Side-chain edits in a nanobody directed at a TseB-like domain

The target was the cell wall elongation regulator TseB-like domain-containing protein from Dellaglioa.

Target sequence: MVTAEKEAVTIAKKYANLDKESEFYRYNRDATYFTVAGTTKANKKIYVIVAQKGGKVKVLTQANGKSKNDILTYIWDKKSPSKILNIGLGIYNDVPAWEVSYLNKKKELSYETIQFSDGKVLKSVENI

Starting nanobody, numbered sequentially along the chain: EVQLAESGGGLVEPGGSLRLSCAASGRTFSIRGMGWGRQAPGKQRELVATINNDGRINYVDSVKGRFTISRDNAKNTVYLQMNSLKPEDTAVYYCNALVAIGPNSYETSWGQGTQVTVSS

The two are predicted to dock like this:
């Protein structure tokens, strides 16, 4: 965790113009991504998605899509979770997507994959 | 752990008003949002109004324009002003909190509930 975070921050500063990091996310489904949230020197708020395999980088402007708080609100309001285990940002079928792992009302492990750009639900699995 | 104490429920005529209060205690620094859910007889519990730490407010459509959620951060208290009450608003109303338990992990906490009955 700490080593992956340090490596992702280093990559983000070198290749994506990140100046100050603020949050770190892990996305681990079909592939693993590490995402650093932060700002550029010009104070632009970005997400930097780093693929574990190959180190490929995708940069998103935070204002162009849904925030973590948007996703939290959606899950809280619509899924009635007993617990939210993780929220991560990665790539799902070639598009940036948030993934939430959570326990539903019945405490069953569940996942929701939500498109970054517009909040469309791309995949929803309950009771794994 | 977070404890939630609701008050303000009761019996009211259609068109009337009630104000619910919910005070949080315990690990209140971990609260990331508070809100109100309700459970009518024979139905599942639903959230009806929420307010996040960043000030974002959401309502379910059936209460928009009639219910107002607000908070007093100094007292860790959330309020639900319920106006123009209808019989279909009859339910047990529960305070709800979204509580951080780690950097990217959360749990929900529910109060014991307060009965609201709207009848002629």
């Amino acid at each position: 965790m700490v080593t992956a975070e340090k490596e992702a921050v280093t990559i983000a500063k070198k290749y994506a113009n990140l100046d100050k990091e603020s949050e770190f996310y892990r996305y681990n489904r079909d592939a693993t991504y590490f995402t650093v949230a932060g700002t550029t020197k010009a104070n632009k708020k970005i997400y930097v998605i780093v693929a574990q395999k190959g180190g490929k980088v995708k940069v998103l402007t935070q204002a162009n899509g849904k925030s973590k708080n948007d996703i939290l609100t959606y899950i809280w309001d619509k899924k009635s979770p007993s617990k939210i285990l993780n929220i991560g940002l990665g790539i799902y079928n070639d598009v940036p997507a948030w993934e939430v792992s959570y326990l539903n009302k019945k405490k069953e492990l569940s996942y929701e994959t939500i498109q970054f750009s517009d909040g469309k639900v791309l995949k929803s699995v309950e009771n794994i | 752990e977070v404890q939630l104490a609701e008050s303000g429920g009761g019996l009211v005529e259609p068109g009337g008003s009630l104000r619910l209060s919910c005070a949080a205690s315990g690990r209140t620094f971990s609260i990331r949002g508070m809100g109100w859910g309700r459970q009518a007889p024979g139905k599942q519990r639903e959230l009806v109004a929420t307010i996040n730490n960043d000030g974002r407010i959401n309502y379910v459509d059936s209460v928009k324009g009639r219910f107002t959620i607000s908070r007093d951060n100094a007292k860790n208290t959330v309020y639900l002003q319920m106006n123009s009450l209808k019989p279909e608003d009859t339910a047990v109303y529960y305070c709800n909190a979204l509580v951080a338990i780690g950097p990217n992990s959360y749990e929900t906490s529910w109060g014991q509930g307060t009965q609201v009955t709207v009848s002629s």

All structures and effects on binding described here were computed by prediction, and none was measured.

The first variant, I101->L/G102->N, altered the binder's CDR3, where I101 rested against target K83 and G102 had no stable partner. It ranked lower than the starting design, which remained the template. L101 still met K83 and N102 found no partner, but binder N104 lost its contacts with target Y25 and K68, and binder S105 exchanged a hydrogen bond to target L85 for packing. Either edit may have disturbed the neighbouring stretch of loop.

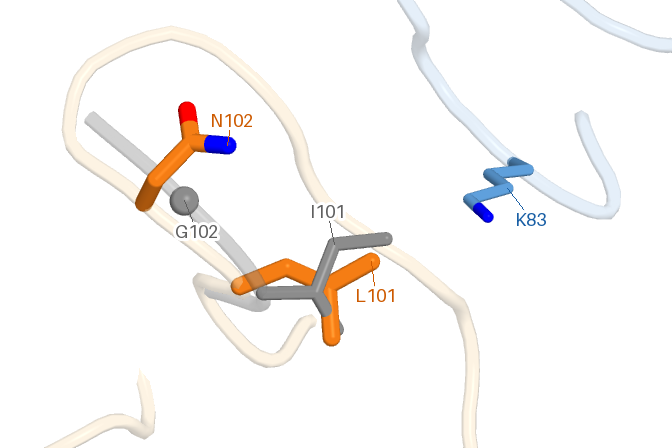
I101->L/G102->N beside target K83, with old side chains in gray, new ones in orange and target residues in blue. Throughout, dashed lines are the polar contacts of just the one model drawn; the text goes by what most predictions agree on, which may be fewer bonds.

The edit S105->N replaced a CDR3 serine that was hydrogen-bonded to the backbone of target strand residue L85. Predicted binding was reduced. The asparagine only grazed target I84 and L85, perhaps because its longer side chain could not sit as close to the strand.

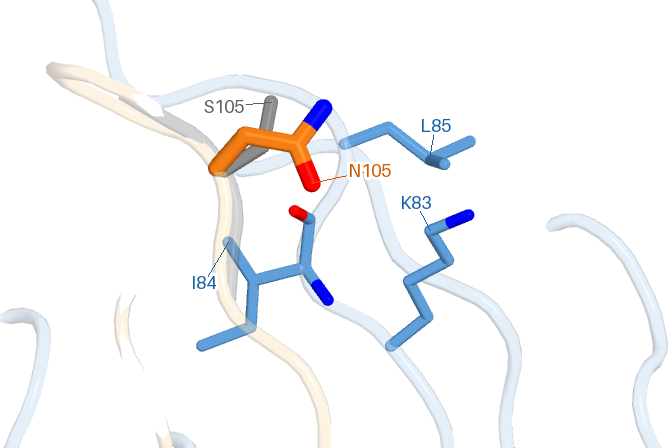
S105->N with target K83, I84 and L85.

In Y106->Q, the residue removed from CDR3 had hydrogen-bonded to target K68, packed against L72 and I84, and paired its backbone with that of I84. Predicted affinity decreased sharply. The binder could no longer be placed reliably, which suggested that a flexible amide was a poor substitute for a ring lying between the target's helix and strand.

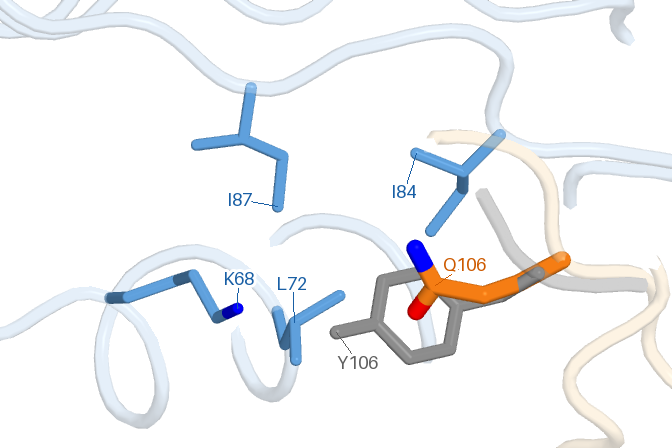
Y106->Q laid onto the template's pose, with target K68, L72, I84 and I87.

The variant G35->S/R56->L changed a CDR1 glycine at the edge of target W76 and a CDR2 arginine that formed a salt bridge with target D70. Predicted binding was essentially unchanged, and the template was kept. S35 packed against W76, whereas L56 hardly reached D70. Binder L47 lost contact with W76, and binder N52 and S105 lost their hydrogen bonds, although S105 now packed against target L85. Gains and losses may have cancelled.

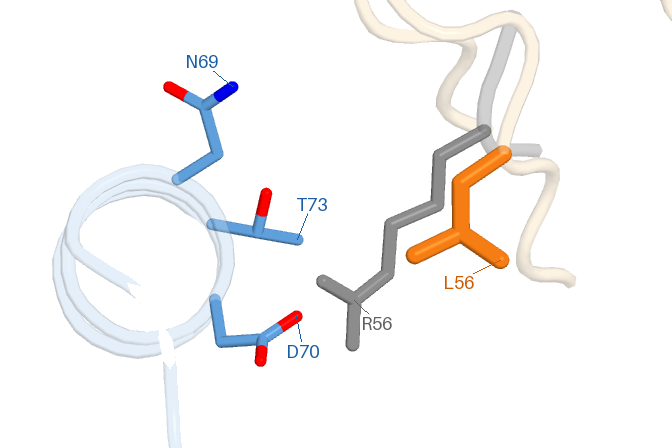
R56->L with target N69, D70 and T73.

In CDR3, E107->T replaced a glutamate that only brushed target S82 and K83. This variant ranked lower. The binder adopted a different pose, with T107 hydrogen-bonded to target K66. The glutamate's sparse contacts did not readily explain the shift.

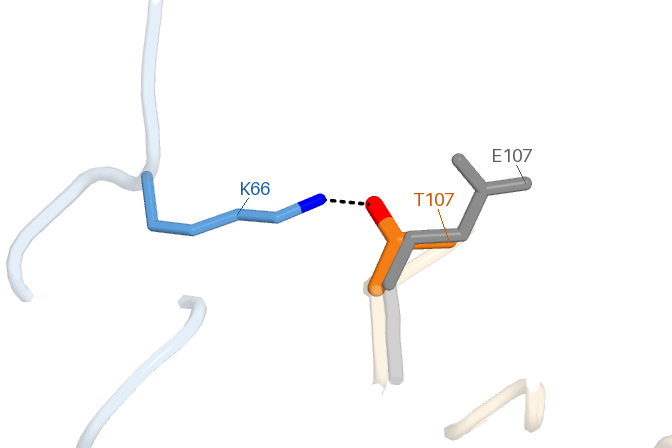
E107->T near target K66, with the old binder laid onto the new pose.

The paired CDR3 edits P103->T/N104->R removed a proline in marginal contact with target K68 and an asparagine that hydrogen-bonded to K68 and lay against target Y25. A large reduction in predicted binding followed, and no dependable pose emerged. An arginine beside a lysine could have introduced repulsion, although the two edits were not separated.

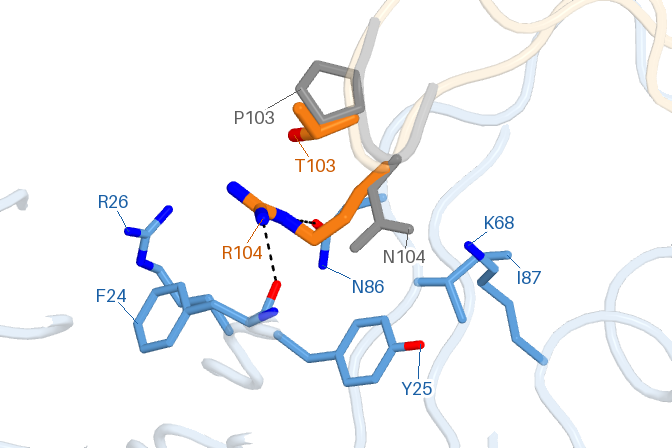
P103->T/N104->R with nearby target residues, including Y25, K68 and I87.

The edit L98->R concerned a CDR3 leucine packed against W76 on the target's helix. The variant ranked far below the template, and its placement was uncertain. A long, charged side chain probably fitted poorly where a compact hydrocarbon had covered the indole ring.

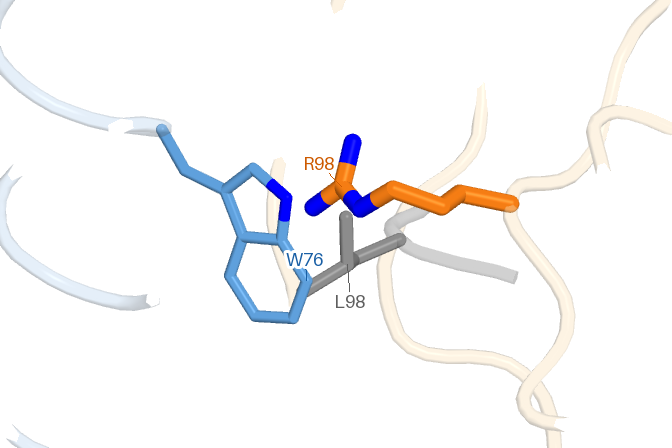
L98->R beside target W76.

With Y106->E, an acid took the place of the binder tyrosine that contacted target K68, L72 and I84. Predicted affinity fell steeply, leaving no well-defined complex. Any attraction to K68 apparently failed to compensate for losing the ring and placing a charge beside two hydrophobic residues.

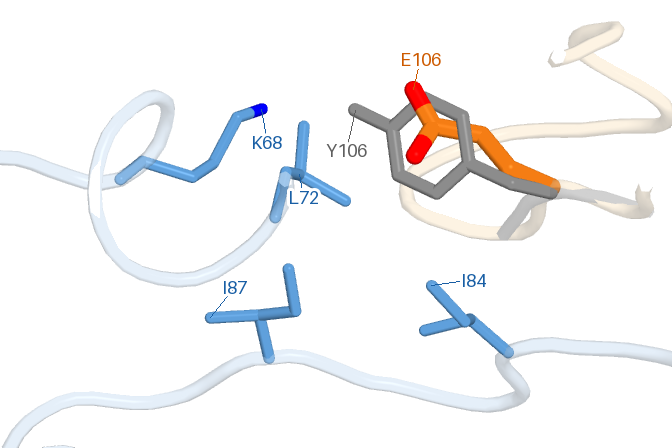
Y106->E laid onto the template's pose, with target K68, L72, I84 and I87.

In CDR2, T50->S removed a single methyl group from a threonine that packed against target W76. Predicted binding was greatly reduced, and the binder had no reliable position. The size of the effect suggested that the branched side chain supplied a close fit around the tryptophan.

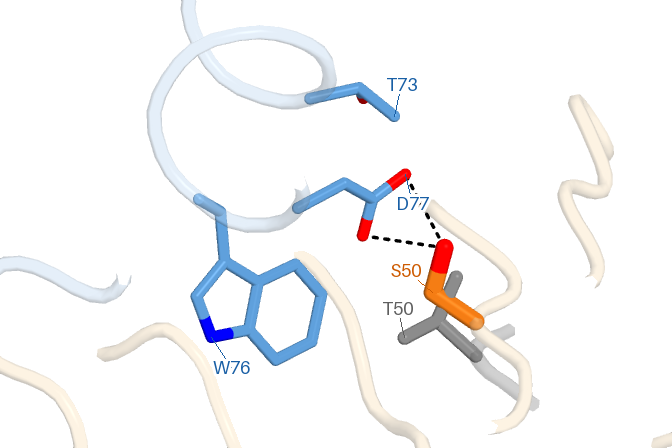
T50->S with target T73, W76 and D77.

The variant L98->F/Y106->R combined edits to the CDR3 leucine on target W76 and the tyrosine against target K68, L72 and I84. It ranked much lower, again without a trustworthy pose. Arginine would have brought a like charge towards K68, and phenylalanine might have crowded W76, but neither effect was isolated.

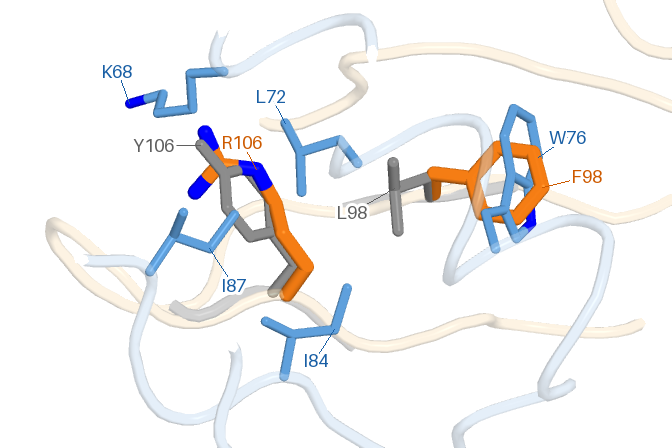
L98->F/Y106->R laid onto the template's pose, with target K68, L72, W76, I84 and I87.

The edit Y106->F removed only the hydroxyl from the same binder tyrosine, the likely source of its hydrogen bond to target K68. Predicted affinity stayed about level, and the edit was not carried forward. The pose changed, however: F106 packed against target D70, I71, Y74 and G119, and its backbone hydrogen-bonded to K66. The ring had found another partly hydrophobic patch, so the result did not show that the hydroxyl was dispensable at the original site.

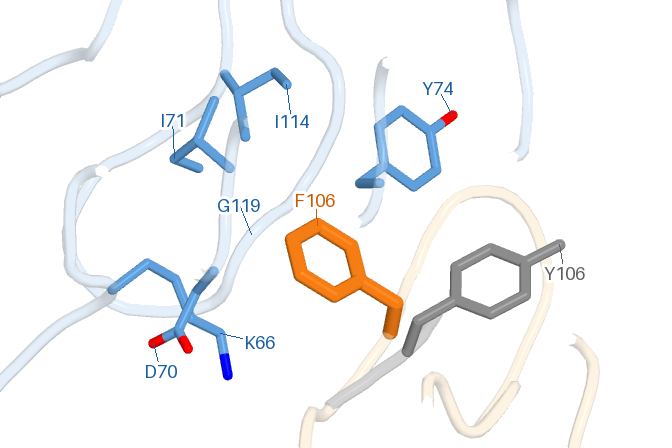
Y106->F with target K66, D70, I71, Y74 and G119, the old binder laid onto the new pose.

In CDR1, G33->S added a side chain where glycine had made only glancing contact with target W76. Predicted binding was reduced. The binder settled differently, with S33 just reaching target T73 and D77, possibly because the original arrangement left no room for a side chain.

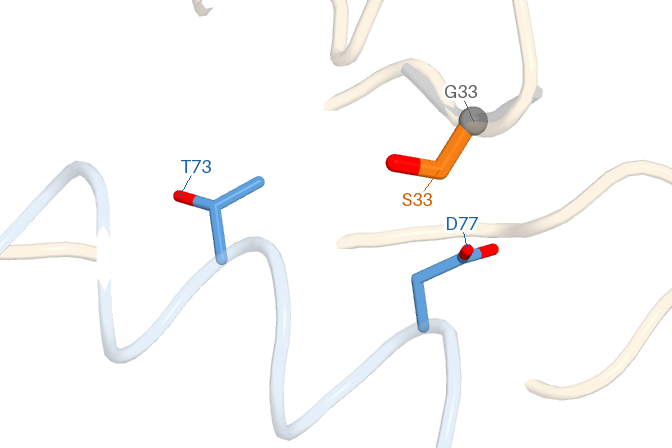
G33->S with target T73 and D77, the old binder laid onto the new pose.

The edit P103->A replaced the CDR3 proline that lightly touched target K68. Predicted binding improved, and this variant became the template. The backbone of A103 hydrogen-bonded to K68, while binder S105 traded its hydrogen bond to target L85 for packing. Releasing the proline's constraint may have let the loop turn its backbone towards the lysine.

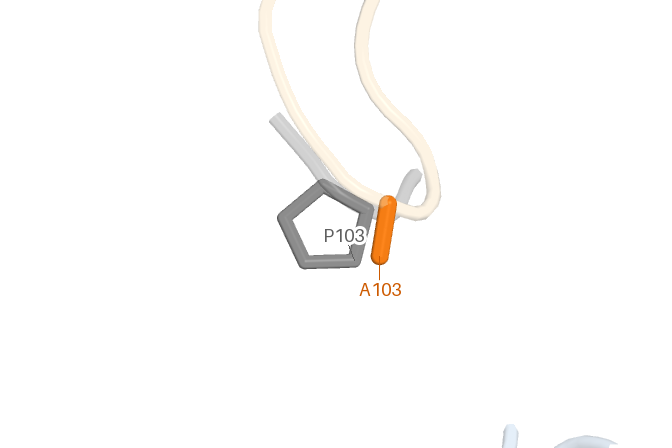
P103->A, with no target residue close enough to be drawn.

The variant N58->R/A97->I changed a CDR2 asparagine, hydrogen-bonded to target D77 in the new template, and a CDR3 alanine with no lasting target contact. It ranked higher, and both edits were carried forward. R58 packed against D77 and formed a salt bridge with it, despite the nearby positive charge of target K78, while I97 only skimmed target W76. Binder T50 lost a hydrogen bond to D77, but binder N104 gained bonds to the backbone of target F24 and I87. The salt bridge was a plausible contributor, although I97 could also have helped by shaping CDR3.

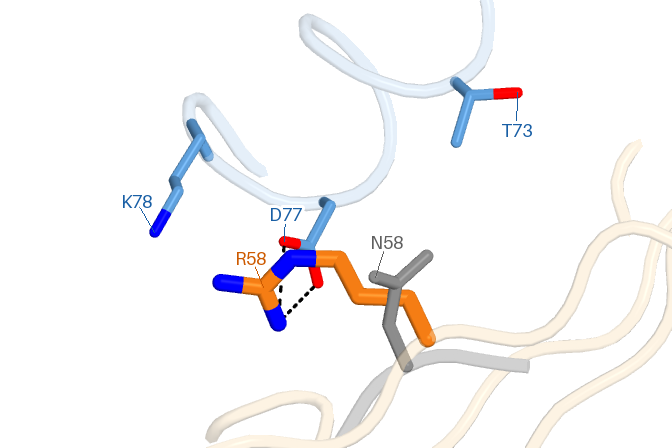
N58->R with target T73, D77 and K78.

In CDR2, N52->I replaced an asparagine that hydrogen-bonded to target T73. Predicted affinity increased, making this variant the template. I52 packed along the target helix against N69, T73 and W76. Binder D54 also gained a hydrogen bond to N69, and binder R56 packed against the same residue. A branched hydrophobic side chain appeared to cover this helical face better than the amide had, while seating the neighbouring loop more closely.

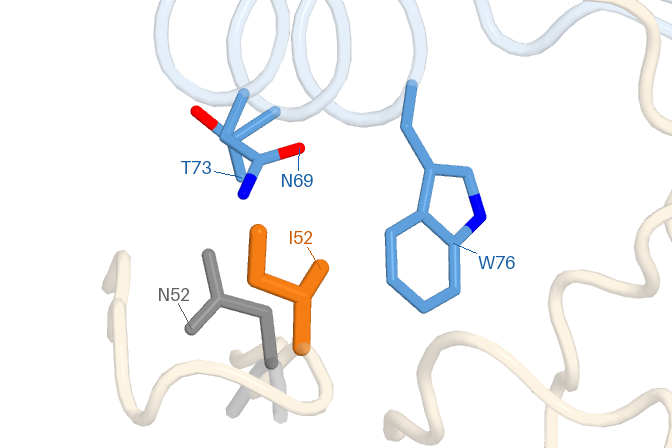
N52->I with target N69, T73 and W76.

The edit I51->V shortened the adjacent CDR2 isoleucine, which had minimal contact with target W76. Predicted binding showed no appreciable change, and the template was retained. Valine remained equally peripheral, consistent with a position that contributed little directly to the interface.

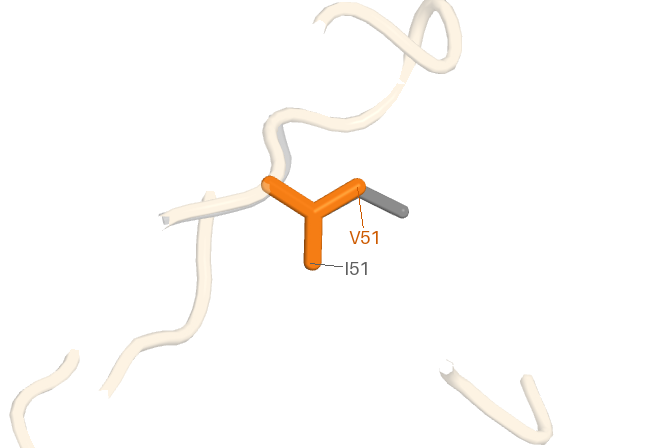
I51->V, with no target residue near enough to be shown.

The variant I52->V/Y106->R altered the CDR2 isoleucine on target N69, T73 and W76 together with the CDR3 tyrosine on target K68, L72 and I84. It ranked far lower and could not be positioned with confidence. Every non-aromatic replacement of Y106 had accompanied a similar loss, so the arginine was the likelier cause, and the effect of valine remained unknown.

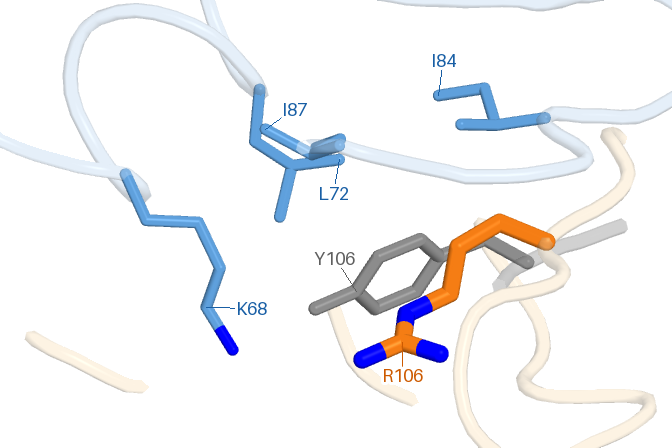
Y106->R laid onto the template's pose, with target K68, L72, I84 and I87.

The best design overall carried N52->I/N58->R/A97->I/P103->A. It ranked far higher than the starting nanobody, and its interface was predicted with confidence.

Final sequence: EVQLAESGGGLVEPGGSLRLSCAASGRTFSIRGMGWGRQAPGKQRELVATIINDGRIRYVDSVKGRFTISRDNAKNTVYLQMNSLKPEDTAVYYCNILVAIGANSYETSWGQGTQVTVSS

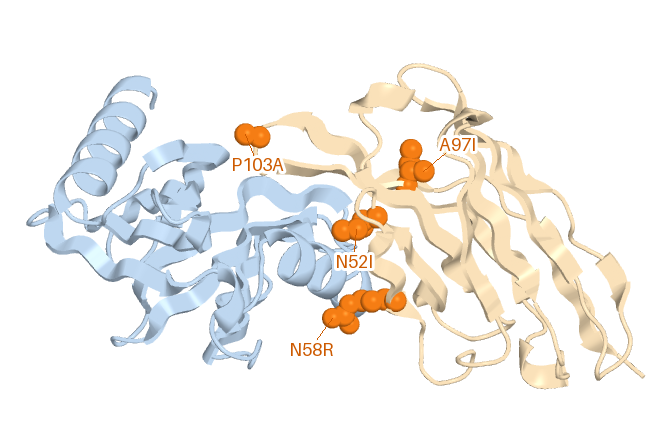
The final complex, with the target in pale blue, the binder in pale orange and the side chains that differ from the start as orange spheres.

Taken together, the predictions favored a binder that enclosed W76 on the target's helix with compact, uncharged side chains. Binder L47, T50, I52 and L98 supplied the packing, and N96 added a hydrogen bond. Branched residues suited positions 50 and 52, whereas serine at 50, arginine at 98 and serine at the nearby G33 were disfavored. The helix's acidic residues were matched by arginines, with binder R58 on target D77 and R56 on D70, although R56 was lost in one paired variant at no net cost.

Along the adjoining target strand, the predictions favored backbone pairing by binder N104, Y106 and T108 with target I87, I84 and S82. Position 106 called for an aromatic ring, and only tyrosine retained the original pose against target K68, L72 and I84. The surrounding loop fared best with alanine at 103, asparagine at 104, serine at 105 and glutamate at 107. The predictions argued chiefly against replacing the ring at 106 with a polar or charged chain, loosening the packing on W76 and, less certainly, bringing positive charge towards target K68.